User: The binder is a small four-helix protein. What surface does it cover on this target, a hemerythrin-like domain protein from Magnetospirillum? Here are the sequences I start from.

Target: MDGLNVGVAALDEAHRDMFYLMGDLSEAVHAKSVRAALAMARDFVAKVEGHFDVEGEMMTRLGFPGAAVHQAKHAATRDKVIDLERALSDENLGLASSILGELESVYFRELLNEDMILANYSSAQAS

Starting binder: VIDFANPTREEIQEIVDDPDLFEEFLEFMRERGSPELHEYLRLYEEWREENRNNPLMRQRRMQVLEFLVRLFRREERRAARQ

Structure prediction before any mutation:
Amino acid sequence: MDGLNVGVAALDEAHRDMFYLMGDLSEAVHAKSVRAALAMARDFVAKVEGHFDVEGEMMTRLGFPGAAVHQAKHAATRDKVIDLERALSDENLGLASSILGELESVYFRELLNEDMILANYSSAQAS
Amino acid sequence: VIDFANPTREEIQEIVDDPDLFEEFLEFMRERGSPELHEYLRLYEEWREENRNNPLMRQRRMQVLEFLVRLFRREERRAARQ
């Protein structure tokens, strides 16, 4: 009965976890704690991939008509997260900081536009 | 009296649930926030106009509030650093 709503709640919880980890990662980069930042970045990659898998399954289950556009944005975000890990592996803190800023902007826009569109579609289907 | 720069979790819920208090929070961020924070405010306000009757509005207000507070506090911490 509430399986679709449980999916939306799981998406919101994942977004909050990624938001806080992204913030911690930003502080580690600002403090020049390269080893800590790299470990956090690897954790962030795993969380982002897990989140995208959950969203993908939800879009398939719902027949979400915007799935292709949403998945393209996922691919772009995935590329930035990979670049972040590479920048930290190269100890390029300036680049890492810039990529993190871009990811923060993506997070905020996705919070408002992409995930809200999916949540609205999910609510309409449940009526 | 709520400190909009550092609200408790309970105060966040009060701000989100009271439309007048939420507008006071937004005014605080307009007055005190950085240009970067103002850009996020602009994005939220545009979204709000398109989503006035969205059933998830309360949840999004809470998430946006948490984002803006964290950004504001981060900027204060970094300005206070030597």
């Amino acid at each position: 009965m509430d399986g679709l709503n449980v999916g939306v709640a799981a998406l919101d919880e994942a977004h909050r976890d990624m938001f806080y980890l992204m913030g911690d990662l930003s502080e580690a980069v600002h403090a020049k704690s390269v080893r800590a930042a790299l470990a956090m970045a690897r954790d962030f990659v795993a969380k982002v991939e897990g989140h995208f898998d959950v969203e993908g399954e939800m879009m398939t289950r719902l027949g979400f008509p915007g799935a292709a556009v949403h998945q393209a944005k996922h691919a772009a975000t995935r590329d930035k997260v990979i670049d972040l890990e590479r920048a930290l592996s190269d100890e390029n803190l300036g680049l890492a900081s810039s990529i993190l800023g871009e990811l923060e902007s993506v997070y905020f826009r996705e919070l408002l536009n992409e995930d809200m569109i999916l949540a609205n579609y999910s609510s309409a289907q449940a009526s | 009296v709520i400190d909009f720069a550092n609200p408790t979790r309970e105060e966040i819920q009060e701000i989100v649930d009271d439309p007048d208090l939420f507008e006071e929070f937004l005014e605080f961020m307009r007055e005190r926030g950085s240009p970067e924070l103002h850009e996020y405010l602009r994005l939220y306000e545009e979204w709000r106009e398109e989503n006035r009757n969205n059933p998830l509005m309360r949840q999004r207000r809470m998430q946006v509030l948490e984002f803006l507070v964290r950004l504001f506090r981060r900027e204060e911490r970094r300005a206070a650093r030597q």

Expert: It covers a helical surface with a greasy middle and charged edges. The target's F19, Y20, Y107, F108, L111, L112 and M116 supply the grease; D12, D24, E27 and E104 supply negative charge, with R16 as a positive spot among them. Most of the binder's contacts come from helices 3 and 4. Nothing here is measured in a lab: the structures are computed, and each effect is judged by how well a structure prediction model rates the interface.

User: Take L56M/R74Y, both on helix 4. What do they do?

Expert: In the start, L56 rests against the target's M116 and A119, while R74 lies along E27 and forms a salt bridge with E104. The double mutant is much less likely to bind, by the model. No reliable placement emerges, so there are no new contacts to read. Y74 cannot supply the positive charge that R74 offers E104, which may contribute.

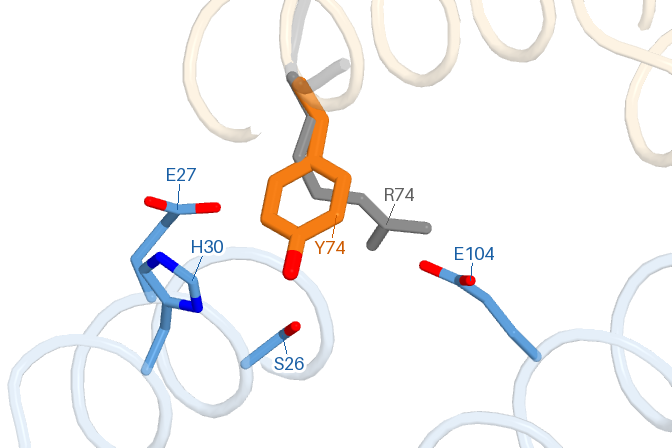
R74Y laid onto the earlier design's pose, with the old side chain in gray, the new one in orange and the target's S26, E27, H30 and E104 in blue. Dashes in these pictures mark polar contacts in a single prediction; the text counts only contacts that most of the models share.

User: And Y40F/R81W, on helices 3 and 4?

Expert: Y40 covers the target's S105 and F108; R81 only grazes H30. This design is predicted to bind far more weakly than the start, which remains the running best. Yet F40 covers the same two residues and W81 still only grazes H30. The listed contacts don't explain the drop.

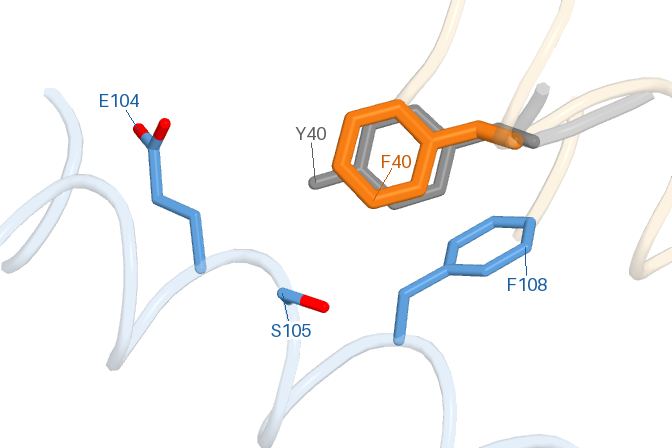
Y40F beside the target's E104, S105 and F108.

User: What about R9K on helix 1 with Q63H on helix 4?

Expert: R9 sits near the target's R16, like charge facing like, and Q63 rests on L111. Predicted affinity is lower, so the start stands. K9 has no steady contact, and H63 reaches both D12 and L111. Elsewhere, R70 loses its H-bond to the backbone of Y20 and its salt bridge with D24; that loss of polar contacts probably matters.

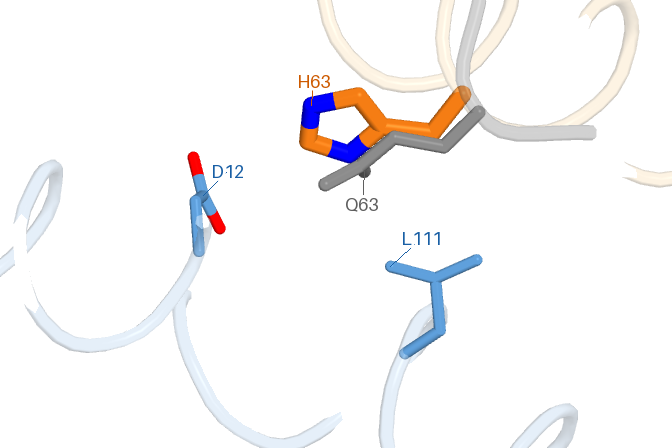
Q63H beside the target's D12 and L111.

User: Next, F67W/R74H, both on helix 4?

Expert: F67 sits in the greasy middle, against the target's F19, Y107 and F108, and R74 pairs with E104. The pair is predicted to destabilize the complex severely, and the start is kept. The model finds no dependable arrangement to inspect. Tryptophan's extra bulk may be hard to fit at 67, but R74H changes too, so the blame can't be assigned.

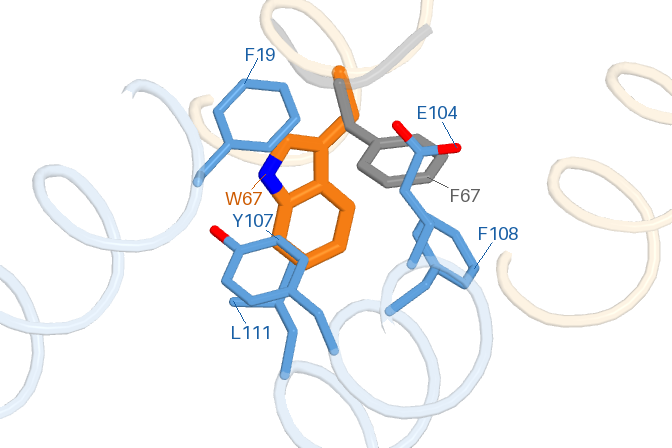
F67W laid onto the earlier design's pose, with the target's F19, E104, Y107, F108 and L111.

User: Does going smaller at that position differ? Say L56M/F67V.

Expert: L56 again starts against M116 and A119, and F67 against F19, Y107 and F108. Here the prediction is essentially level with the start, which stays the running best. M56 keeps M116, and V67 keeps F19 and F108 but gives up Y107. Both new side chains are still greasy, which likely limits the damage.

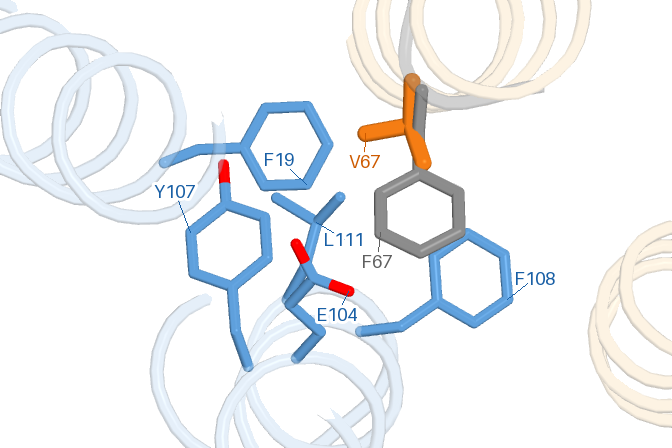
F67V beside the target's F19, E104, Y107, F108 and L111.

User: Then N54S/F67L, with N54 in the loop before helix 4?

Expert: N54 touches the target's M116; F67 fills the same aromatic patch as before. By the model, this design is much less likely to bind, and the start holds. Again no trustworthy pose comes out. Leucine is greasy but lacks the aromatic ring, a possible factor; with N54S alongside, the cause stays open.

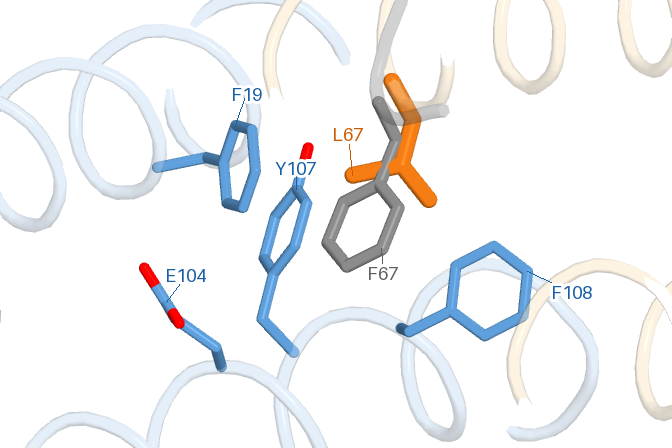
F67L beside the target's F19, E104, Y107 and F108.

User: How about W47F on helix 3 with R60K on helix 4?

Expert: W47 lies on the target's L112 and M116 and makes an H-bond to the backbone of L112. R60 rests on L111 and makes an H-bond to its backbone. This combination is predicted to bind more tightly, and it becomes the running best. F47 keeps both greasy neighbours without the H-bond; K60 keeps the H-bond to L111's backbone and now touches M116. Perhaps the smaller aromatic and the retained positive charge simply suit the site, though the two effects aren't separated.

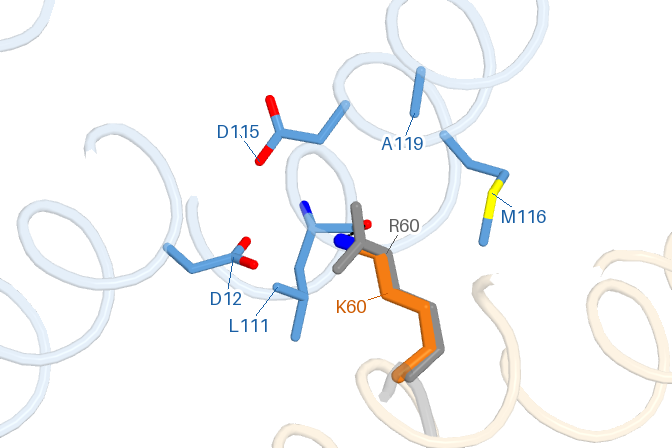
R60K beside the target's D12, L111, D115, M116 and A119.

User: With W47F/R60K carried forward, what of Q59L/E66Y on helix 4?

Expert: Q59 touches the target's D12, and E66 has a salt bridge with R16. The new design is predicted to destabilize the complex badly, so it is dropped. The binder shifts: L59 meets H15, F19 and L112, while Y66 covers F19 and G23 and makes H-bonds to their backbones. Meanwhile Y40 and L43 leave F108, and F47 leaves L112. Losing E66's charge opposite R16 is a plausible part of the cause.

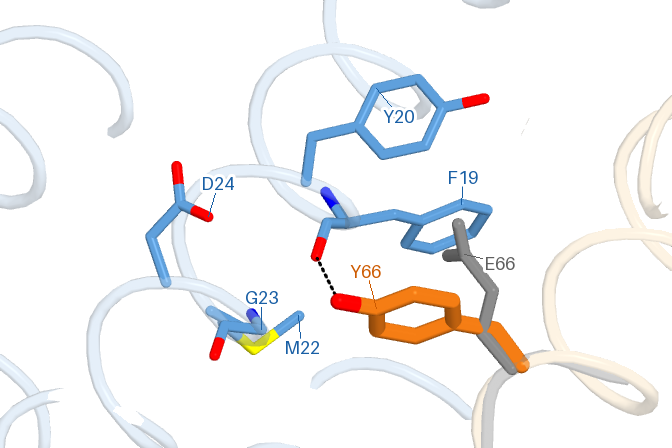
E66Y, with the old binder laid onto the new pose, beside the target's F19, Y20, M22, G23 and D24.

User: And Y40L on helix 3 with N54I in the loop?

Expert: In the running best, Y40 covers S105 and F108 and makes an H-bond to the backbone of S105. N54 touches M116 and makes an H-bond to N120. Predicted affinity is far lower, and the running best is unchanged. L40 keeps only F108, and I54 keeps only M116. Both replacements are greasy and cannot make those side-chain H-bonds, a likely cost.

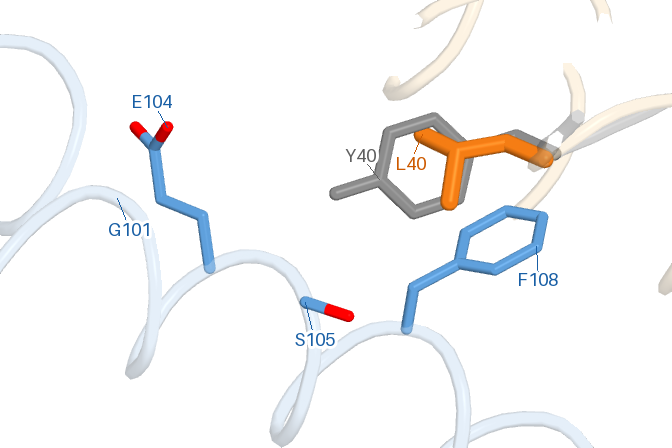
Y40L beside the target's G101, E104, S105 and F108.

User: Could an aromatic work nearby, as in L43F/R74K?

Expert: L43, on helix 3, rests on the target's F108 and R109. R74, on helix 4, has a salt bridge with E104 and an H-bond to S26. The double mutant is less likely to bind, by the model, and isn't kept. F43 meets the same two residues, and K74 keeps the salt bridge but not the H-bond. Y40 and K60 also lose their H-bonds to the backbones of S105 and L111, so the weaker polar network may be to blame.

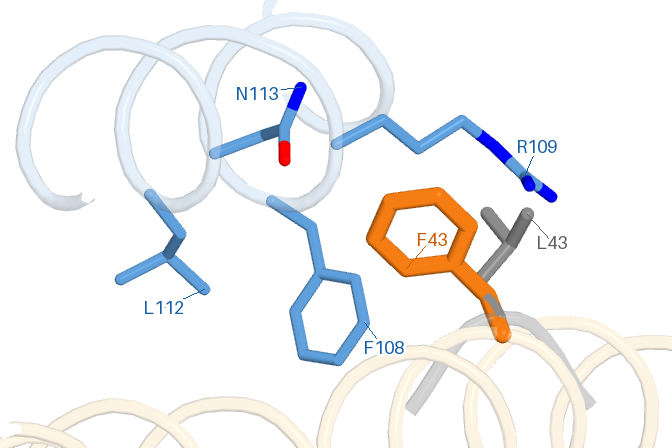
L43F beside the target's F108, R109, L112 and N113.

User: What does F47L/F67W do?

Expert: F47 rests on L112 and M116, and F67 on F19, Y107 and F108. The outcome is a large predicted loss of affinity, leaving the running best in place. L47 now touches L112 and N113, while W67 keeps all its aromatic neighbours and adds E104. N54 also loses M116. Those modest changes don't account for so large a drop.

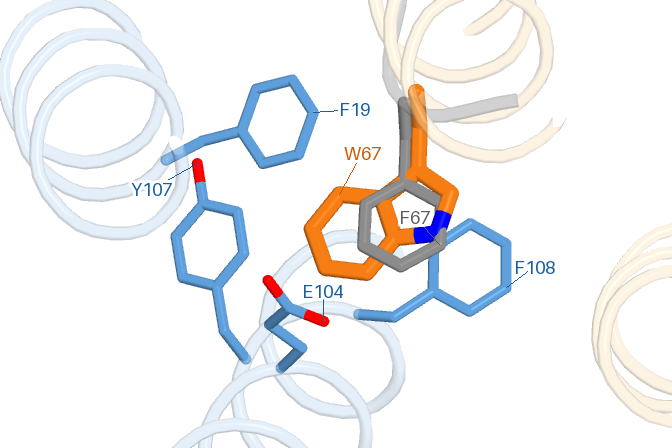
F67W beside the target's F19, E104, Y107 and F108.

User: And V64A/E66M, two neighbours on helix 4?

Expert: V64 sits on the target's F108, and E66 pairs with R16. The model sees about the same binding as before, so nothing is carried forward. A64 merely brushes F108 and L111. M66 gives up the salt bridge but covers F19 and Y20; that greasy contact may offset the lost charge.

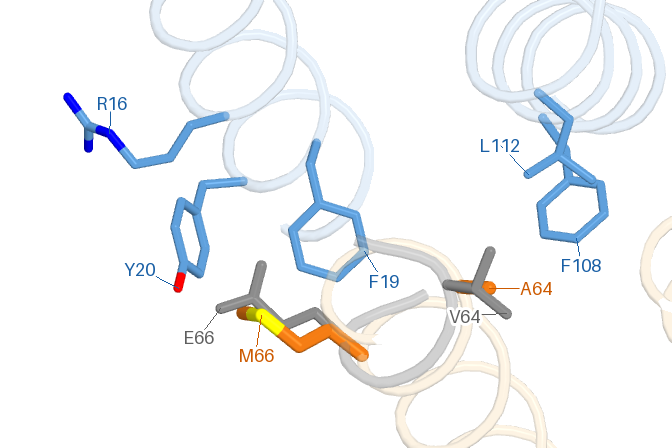
V64A and E66M beside the target's R16, F19, Y20, F108 and L112.

User: Try K60F/R74T, also on helix 4.

Expert: K60 makes an H-bond to the backbone of L111 and touches M116; R74 bonds with S26 and E104. This version is predicted to bind more weakly and is set aside. F60 covers L111, D115 and M116, but its side chain cannot replace the H-bond. T74 has no steady contact, and R78 loses its salt bridge with E27. Fewer charged and polar contacts is the likeliest reading.

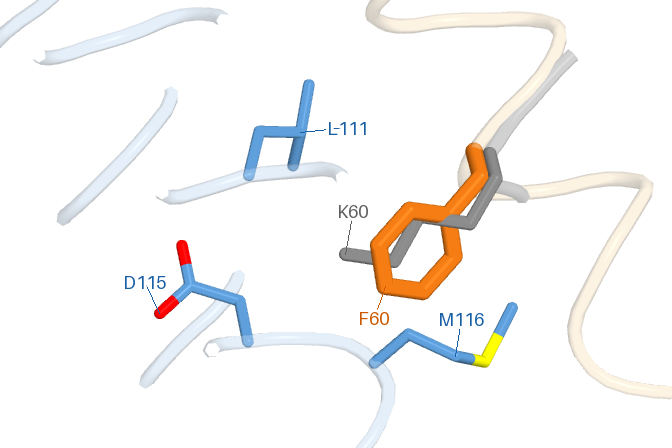
K60F beside the target's L111, D115 and M116.

User: F47L/Q63M?

Expert: F47 rests on L112 and M116, and Q63 touches L111 and makes an H-bond to D12. The pair is predicted to destabilize the complex, and the running best stays. L47 touches L112 and N113, while M63 only skims H15 and R16. Methionine cannot offer D12 an H-bond, which may hurt, even though K60 gains a salt bridge there.

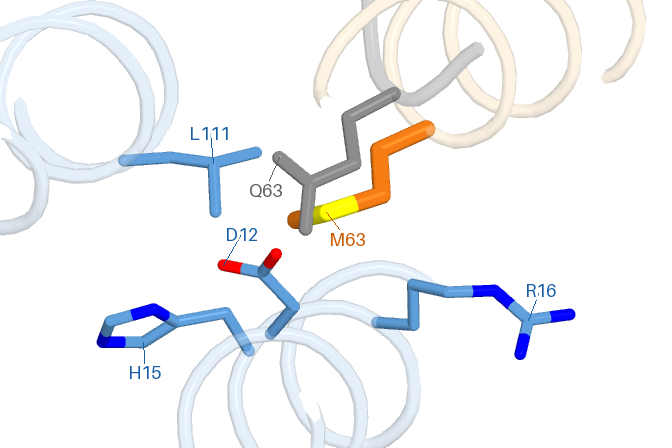
Q63M beside the target's D12, H15, R16 and L111.

User: Then N51H, in the loop, with Q63L?

Expert: N51 barely reaches M116 and N120; Q63 has the D12 and L111 contacts just described. Predicted affinity is lower here too, so there is no change of design. H51 behaves much like N51, whereas L63 moves onto R16. A greasy side chain beside a charged one, with the H-bond to D12 gone, is a reasonable suspect.

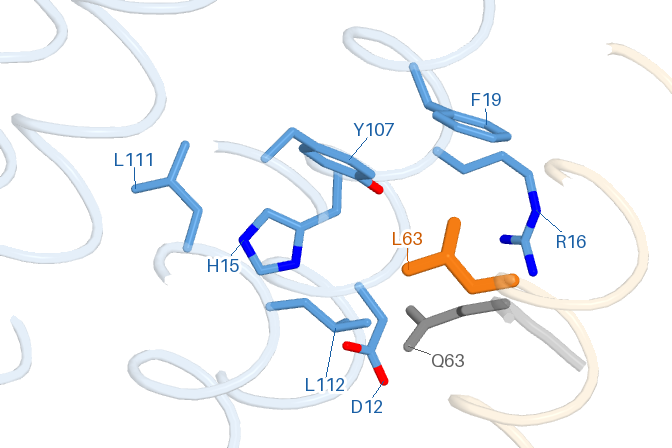
Q63L beside the target's D12, H15, R16, F19, Y107, L111 and L112.

User: What about R30A on helix 2 with R70V on helix 4?

Expert: R30 has no steady contact with the target. R70 covers F19, Y20 and G23 and has a salt bridge with D24. The design is more likely to bind, by the model, and becomes the running best. A30 still touches nothing, while V70 keeps F19 and Y20 and gives up the salt bridge. An uncharged, greasy side chain probably suits those two aromatics; E66 also gains contact and an H-bond with Y20.

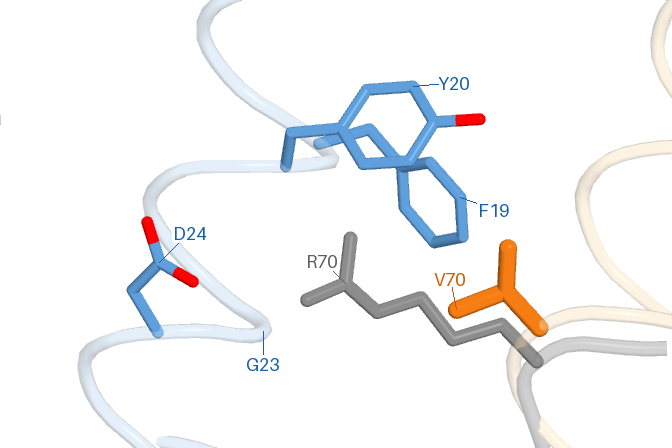
R70V beside the target's F19, Y20, G23 and D24.

User: Building on that, L41V on helix 3 and R78W on helix 4?

Expert: L41 has no steady target contact. R78 rests on H30, makes H-bonds to S26 and its backbone, and has a salt bridge with E27. Together the mutations are predicted to stabilize the complex, and both are carried forward. V41 remains out of contact. W78 covers S26, E27 and H30 and makes an H-bond to E27, so its broad aromatic surface may repay the lost charge. L71 also comes to rest on F19.

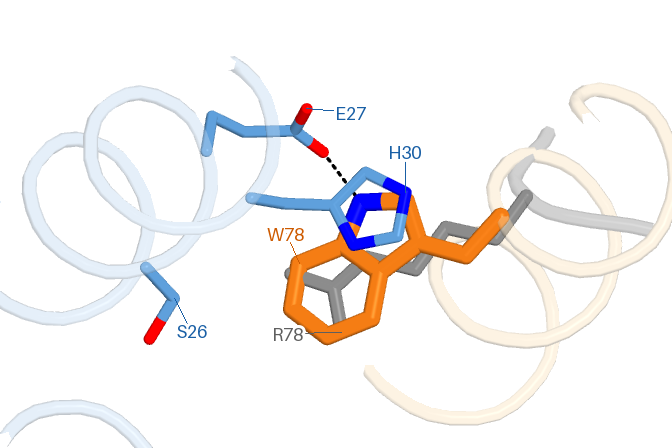
R78W beside the target's S26, E27 and H30.

User: And F47M/L71N from there?

Expert: F47, on helix 3, now rests on L112, and L71, on helix 4, on F19. The change is predicted to bind more weakly, so it is not adopted. M47 touches L112 and N113, while N71 only grazes F19 and E104. Polar asparagine is a poor match for greasy F19, which may explain part of it.

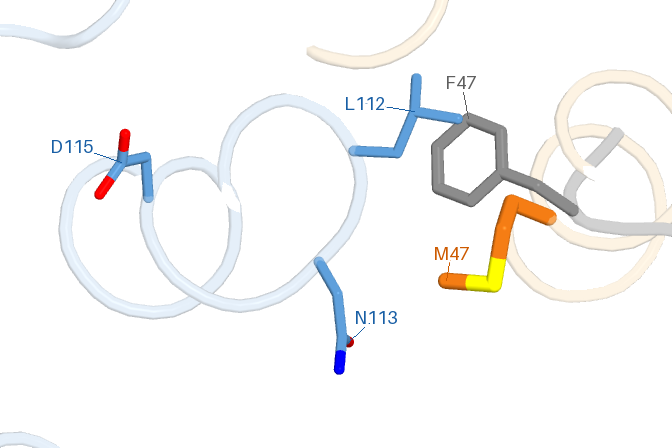
F47M beside the target's L112, N113 and D115.

User: Which design stands as the overall best?

Expert: The one carrying R30A, L41V, W47F, R60K, R70V and R78W. It is predicted to bind far more tightly than the start.

Final binder: VIDFANPTREEIQEIVDDPDLFEEFLEFMAERGSPELHEYVRLYEEFREENRNNPLMRQKRMQVLEFLVVLFRREERWAARQ

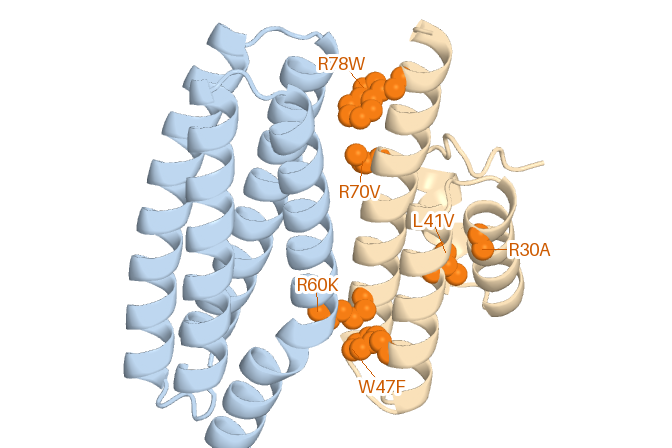
The whole final complex, target in pale blue and binder in pale orange, with the side chains that differ from the start as orange spheres.

User: So what does this target want from a binder?

Expert: The predictions favor a greasy core framed by polar and charged contacts. At the core, F67 meets F19, Y107 and F108; valine there comes out level, while the leucine and tryptophan designs fall sharply, always with a second mutation present. F47 suits L112 better than leucine or methionine, as far as paired mutations can show. L43 covers F108, and V70 and L71 cover F19, where small or medium greasy side chains look suitable.

Around that core, Y40 is best left as tyrosine: both the phenylalanine and leucine designs lose heavily, and both lack its hydroxyl. Q63 seems to want to stay polar and able to bond with D12, since histidine, methionine and leucine all accompany losses. K60 holds L111's backbone, and R74 answers E104; every design that changes R74 fares worse, even with lysine, though never alone. W78 offers a broad aromatic surface to S26, E27 and H30.

E66 pairs with R16, but methionine is tolerated alongside V64A, so charge there looks helpful rather than essential. What the predictions advise against is swapping the polar residues at 40, 60 or 63 for greasy ones, or placing a polar one at 71 against F19. Because every design changes two positions at once, these are leads to test singly, not settled rules.